The target was a DHHA1 domain-containing protein.

Target sequence: MIVELTGLLNRPEGELSESVKRLLENVKKLDKELLESNEKILQYEANELLAKSVIKNDTVKIIESFSDRPIQELLKLAKMIADREKRALIFLLSENDNRFQLVCGRGETNKMDMRTLMQESLSLIDGKGGGNKTLAQGGGTASLTKEEFIRNVTNIIAKQIKSKEYTTLD

Starting binder: SSSLSSGGMTEQEIYDYGFLIKIEFFEAPPEEAIEHAEELFEVMVENLTRDEAIEFYENFMPPEFEELFLEYLELFDNN

Nothing was measured in a lab: all structures were predicted, and each effect was judged from the computed interface.

## Step 1: Phe25 to Arg

Swapping the binder's Phe25, in helix 1, to Arg gave a predicted loss. Phe25 had no steady contact with the target, yet the variant could not be placed with confidence, so the contacts offered no explanation. The starting binder remained the reference, the design to build on and compare against.

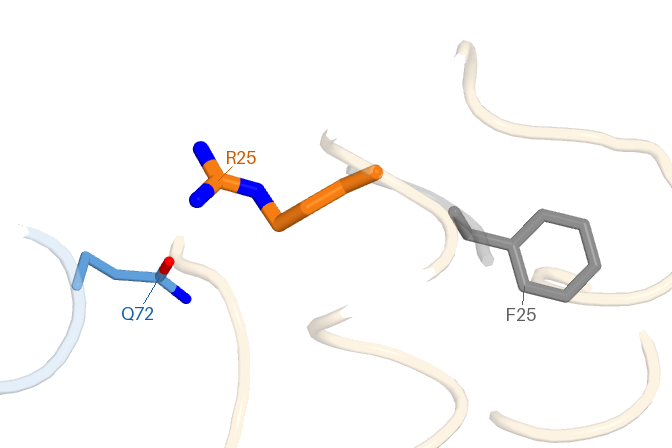
Phe25 to Arg near target Gln72, with the old side chain in gray, the new one in orange and target residues in blue. In every panel, a dashed line is a polar contact in that particular model; the text follows the consensus of the predictions, so the two can differ.

## Step 2: Glu11 to Lys

Changing Glu11 to Lys in the same helix was predicted to diminish binding. Glu11 had rested against the target's Lys128 and formed a salt bridge with it, whereas the variant had no reliable binding position. Replacing an attraction with two facing positive charges was the likely cause, and Glu11 stayed.

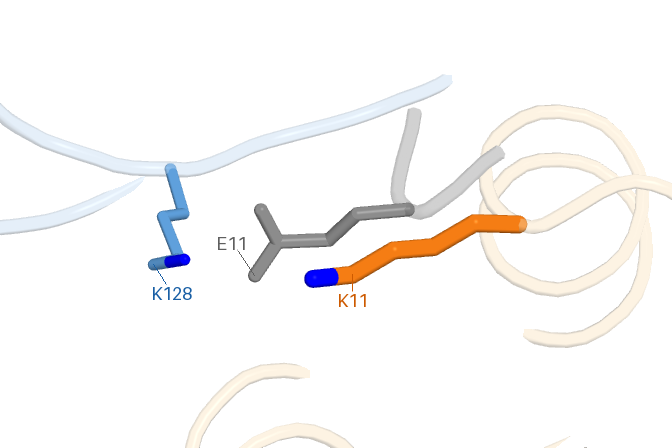
Glu11 to Lys beside target Lys128.

## Step 3: Ser3 to Tyr, Leu4 to Phe, Phe26 to Met

With Ser3 to Tyr, Leu4 to Phe and Phe26 to Met, the modelled interaction got stronger, and this became the reference. Loop positions 3 and 4 made no lasting target contact before or after. In helix 1, Met26 kept the ring's contacts with target Gln72 and Leu75 and also reached Lys76. Elsewhere, binder Glu27 gained a salt bridge to target Lys79. Flexible methionine may have fitted this target helix better, though no swap was tested alone.

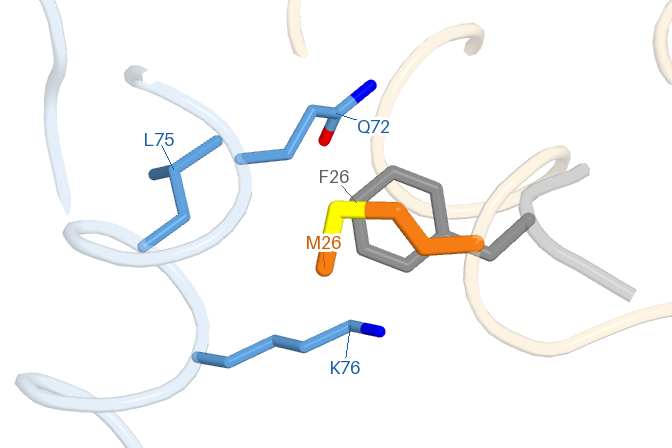
Phe26 to Met with target Gln72, Leu75 and Lys76.

## Step 4: Tyr15 to Phe, Lys22 to Asn, Ala28 to Gly, Glu58 to Asp

Together, Tyr15 to Phe, Lys22 to Asn, Ala28 to Gly and Glu58 to Asp produced a predicted gain, and all were carried forward. In helix 1, Phe15 lay against target Lys128 and Gly129 just as tyrosine had. Asn22 kept a hydrogen bond to target Gln137, while its packing shifted from that residue to Leu75. Loop position 28 still had no steady partner, and Asp58 in helix 3 only grazed target Gln101. The credit could not be divided among the swaps.

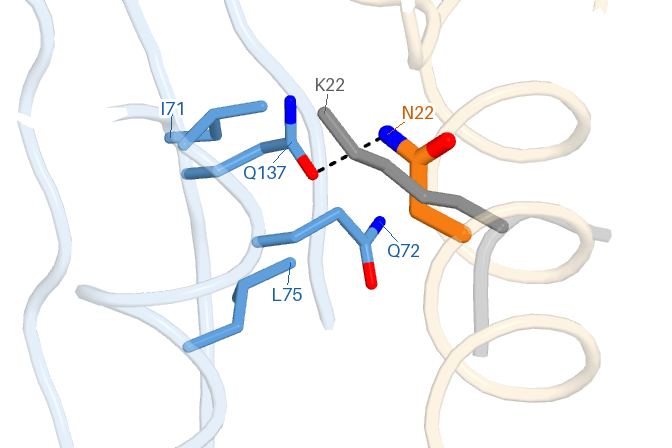
Lys22 to Asn among target Ile71, Gln72, Leu75 and Gln137.

## Step 5: Phe15 to Glu

The binder's Phe15 to Glu swap weakened the modelled interaction and was dropped. Glutamate still touched target Lys128 and Gly129, even adding a hydrogen bond to the Gly129 backbone. However, binder Asn22 and Glu27 lost their polar links to target Gln137 and Lys79. A flat, nonpolar ring probably covered this patch better than a carboxylate, which is costly to pull out of water.

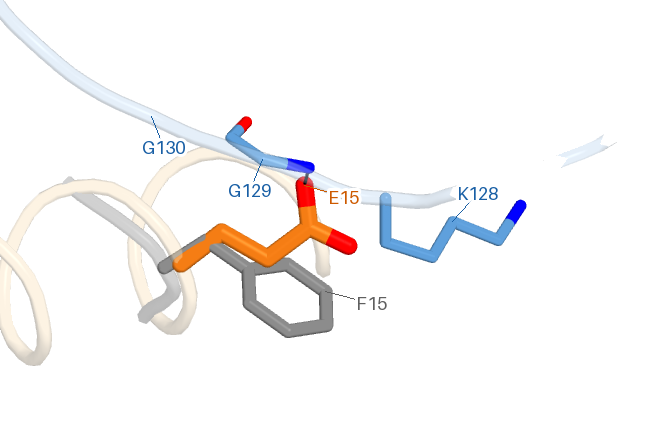
Phe15 to Glu against target Lys128, Gly129 and Gly130.

## Step 6: Phe60 to Leu

Predicted binding hardly moved when Phe60, in binder helix 3, was changed to Leu. The ring had covered target Lys128, Gly129, Gly138 and Gly139. Leucine sat against Gln137 and Gly138, with its backbone hydrogen-bonded to Gln137. One set of strand contacts apparently made up for the other, and the reference kept Phe60.

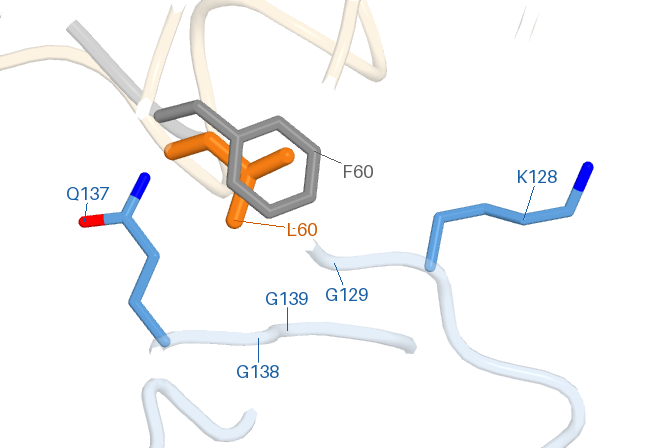
Phe60 to Leu with target Lys128, Gly129 and Gln137 through Gly139.

## Step 7: Glu27 to Ser

Shortening Glu27 to Ser in helix 1 left the modelled interaction about the same, so the reference stood. The salt bridge to target Lys79 disappeared, and serine found no steady partner. Either that bridge contributed little, or changes elsewhere, such as binder Phe25 settling against target Gln72, offset it.

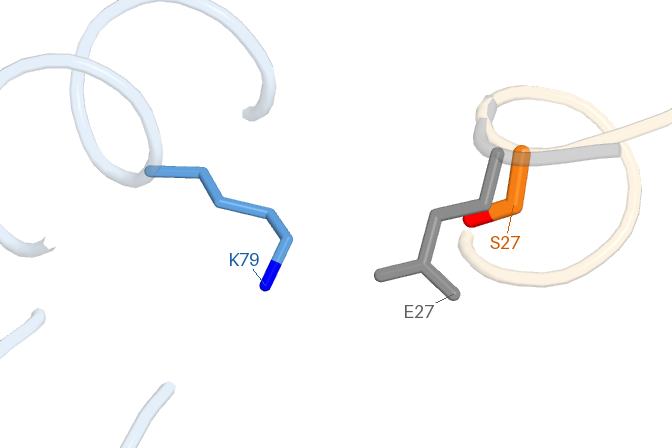
Glu27 to Ser near target Lys79.

## Step 8: Phe25 to Arg

Tried on the current reference, Phe25 to Arg was predicted to boost binding, and it was kept. Phe25 had only brushed target Gln72, and Arg25 made no steady contact, suggesting an indirect effect. Binder Phe19, Asn22 and Phe60 gained packing against target Leu75, Gln72 and Ile71, respectively, while binder Glu27 lost its salt bridge. The same swap had been a predicted loss in step 1, so its effect evidently depended on the surrounding sequence.

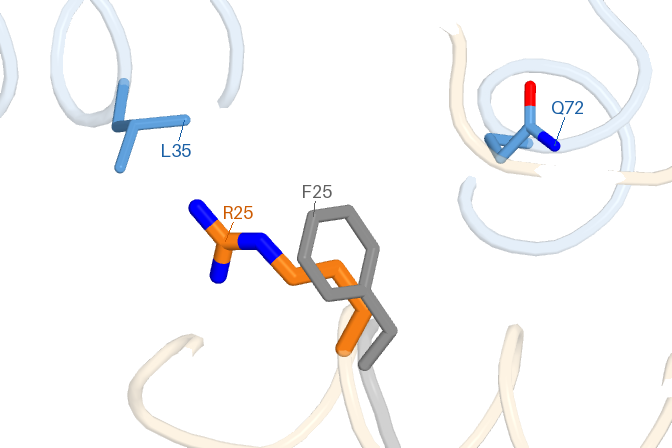
Phe25 to Arg with target Leu35 and Gln72.

## Step 9: Phe15 to Tyr, Phe19 to Leu, Pro63 to Ser

Combining Phe15 to Tyr, Phe19 to Leu and Pro63 to Ser brought a predicted loss, and none was retained. Tyr15 kept the same partners, while Ser63 in helix 4 gave up a faint contact with target Gln72. In helix 1, Leu19 still reached target Leu75, Gly131, Leu135 and Gln137, but no longer Gly130, Asn132 or Ala136. That smaller footprint was a plausible cause, although the other swaps could have contributed.

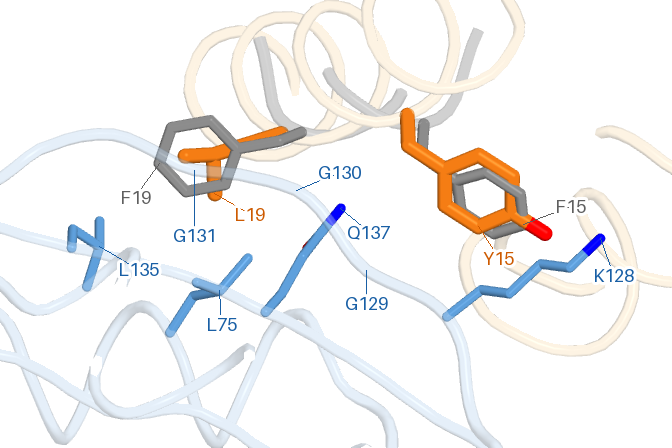
Phe19 to Leu and Phe15 to Tyr with target Leu75, Lys128 through Gly131, Leu135 and Gln137.

## Step 10: Asn59 to Phe

Swapping Asn59 to Phe in helix 3 made little difference to predicted binding and was not adopted. Asparagine's hydrogen bond to target Arg99 was lost, but the ring still leaned on Arg99 and extended over Gly139 and Gly140. The bond from the binder's backbone to target Gln101 survived. Added packing may have balanced the lost polar contact.

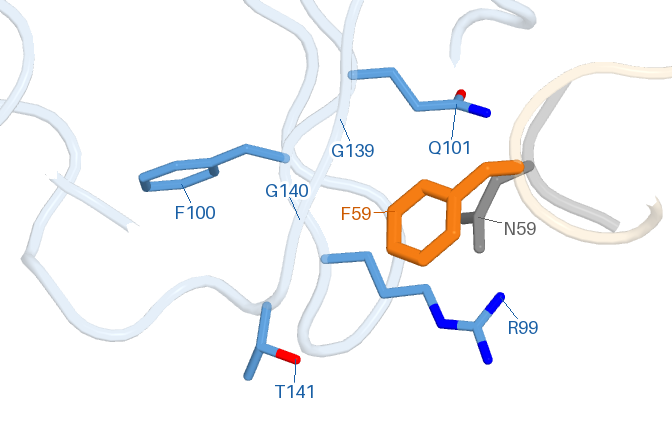
Asn59 to Phe with target Arg99 through Gln101 and Gly139 through Thr141.

## Step 11: Pro62 to Ala

With the binder's loop residue Pro62 changed to Ala, the modelled interaction got weaker. Alanine actually made fuller contact with target Gln72, but binder Asn22 lost its hydrogen bond to that residue, and binder Phe19 lost contact with target Leu75 and Asn132. Proline's rigid ring may have helped position the surrounding interface. It stayed in the reference.

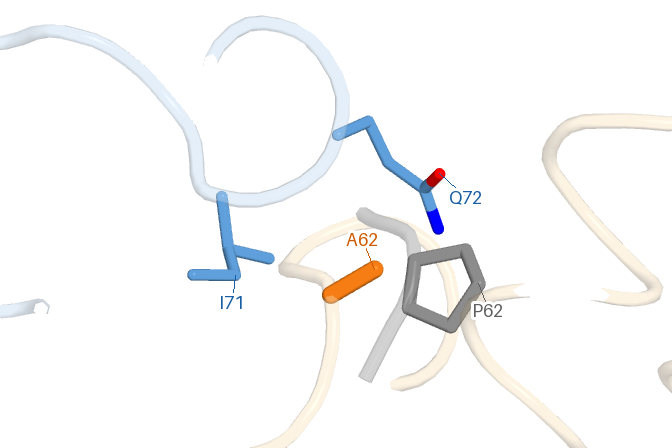
Pro62 to Ala beside target Ile71 and Gln72.

## Step 12: Met61 to Asn

In the same loop, Met61 to Asn was predicted to diminish binding and was discarded. The Met61 backbone had hydrogen-bonded to target Gln72, whereas Asn61 merely skimmed target Gln101. Binder Phe19 and Asn22 both lost their packing against target Leu75. The longer, nonpolar methionine perhaps supported a loop shape that asparagine could not.

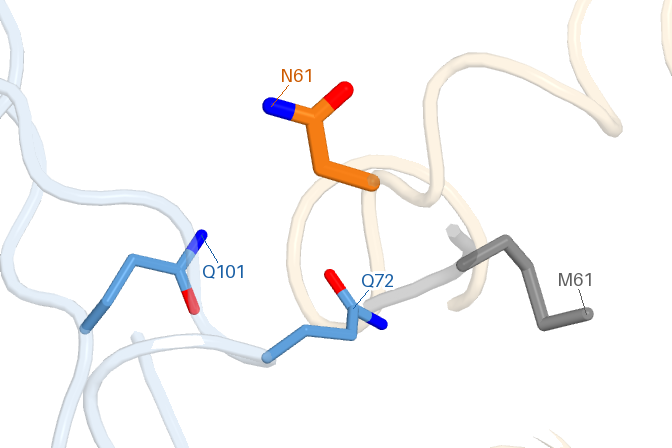
Met61 to Asn with target Gln72 and Gln101.

## Step 13: Phe15 to His

Changing the binder's Phe15 to His resulted in a predicted loss, leaving the reference unchanged. Histidine still lay on target Lys128 and Gly129, but binder Asn22 and Phe60 lost packing against target Gln72 and Ile71. Together with the glutamate result, this suggested that position 15 benefited from a nonpolar surface, which a smaller, more polar ring supplied less well.

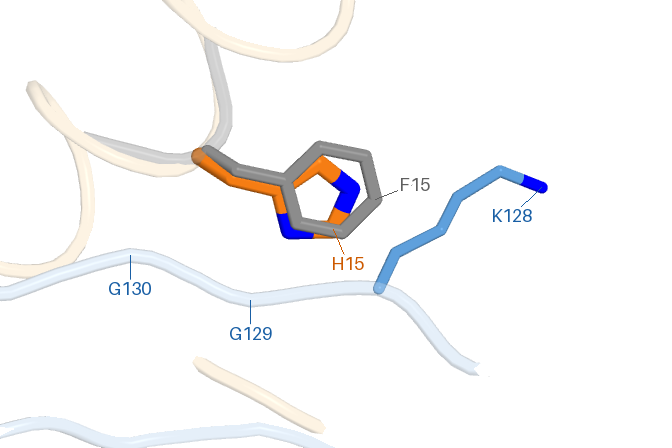
Phe15 to His against target Lys128, Gly129 and Gly130.

## Step 14: Glu55 to Met

Glu55 to Met, in helix 3, was roughly neutral for predicted binding. Methionine preserved the packing against target Arg99 without the salt bridge, implying that this charge pair added little. The reference retained Glu55.

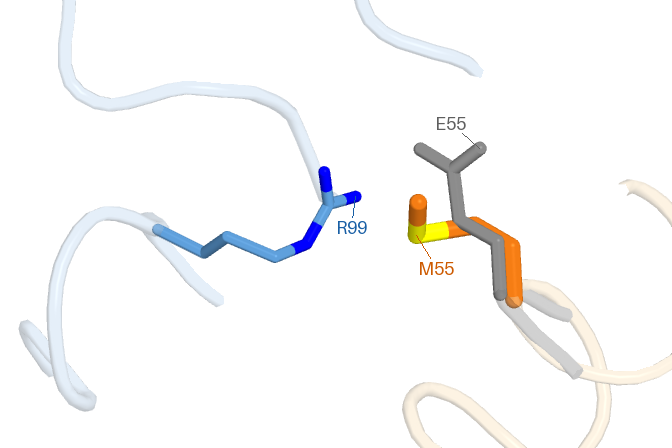
Glu55 to Met beside target Arg99.

## Step 15: Phe60 to Met

Swapping the binder's Phe60 to Met strengthened the modelled interaction, making a new reference. The ring had contacted target Ile71, Gly138 and Gly139. Methionine instead lay against Gly129 and Gln137, and its backbone hydrogen bond moved from target Gln72 to Gln137. Binder Glu55 also switched its salt bridge from target Arg99 to Lys128. Leucine had made the same backbone bond on an earlier reference without a predicted gain, so methionine's unbranched, flexible chain may have mattered.

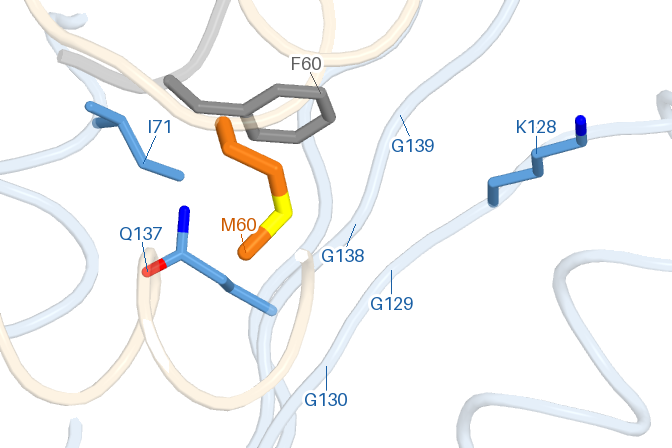
Phe60 to Met with target Ile71, Lys128 through Gly130 and Gln137 through Gly139.

## Step 16: Asn22 to His, Arg25 to His, Asp58 to Met

Asn22 to His, Arg25 to His and Asp58 to Met together caused a large predicted loss and were rejected. Asn22 had hydrogen-bonded to target Gln72 and Gln137 and touched Leu75. Arg25 had grazed target Gln72, and the Asp58 backbone had bonded to target Gln101. The variant could not be placed reliably. A bulkier ring at the well-connected position 22 was a reasonable suspect, but that swap was never isolated.

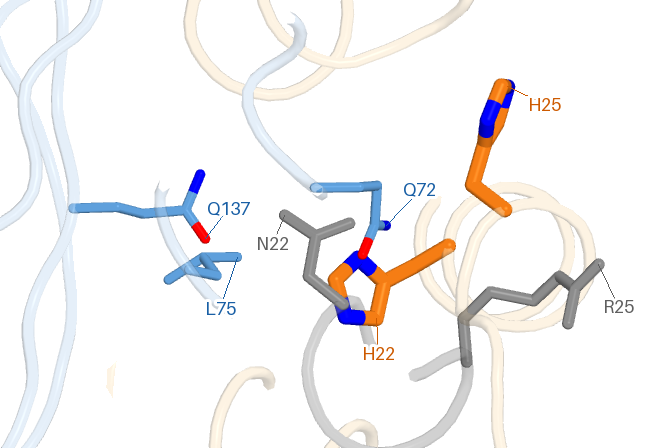
Asn22 to His and Arg25 to His, overlaid on the reference's pose, with target Gln72, Leu75 and Gln137.

## What the predictions favored

The best design came from step 15 and showed a large predicted gain over the start, with a confidently modelled interface.

Final binder: SSYFSSGGMTEQEIFDYGFLINIERMEGPPEEAIEHAEELFEVMVENLTRDEAIEFYDNMMPPEFEELFLEYLELFDNN

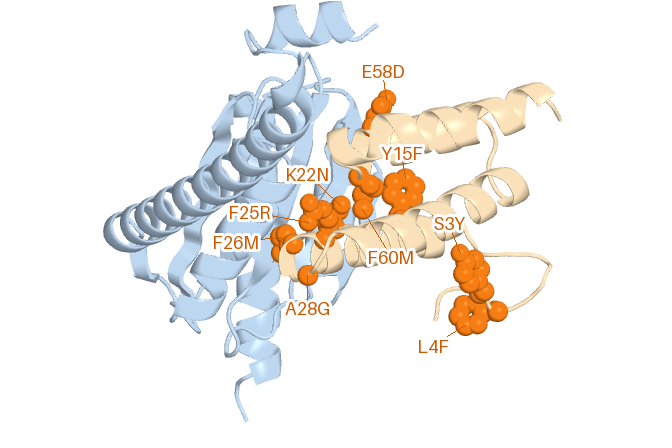
The final complex, with the target in pale blue, the binder in pale orange and side chains that differ from the start as orange spheres.

The predictions favored nonpolar cover for the target's glycine-rich strands, where the lack of side chains leaves the backbone accessible. The binder supplied it with aromatic Phe15 and Phe19 and flexible Met60, while Met26 lay against Leu75 and Lys76 on the target's helix.

Polar contacts completed the interface. The binder's acidic Glu11 and Glu55 paired with target Lys128, its Gln12 and Asp16 bonded to the strand backbone, and its compact Asn22 linked target Gln72 and Gln137. Binder positions 27, 55 and 59 tolerated the swaps tried, and position 25 depended on context.

The models argued against a positive charge at binder position 11, Glu or His at 15, and replacing the loop's Met61 with Asn or Pro62 with Ala. Less certainly, since those swaps came in groups, they also disfavored shrinking Phe19 or enlarging Asn22.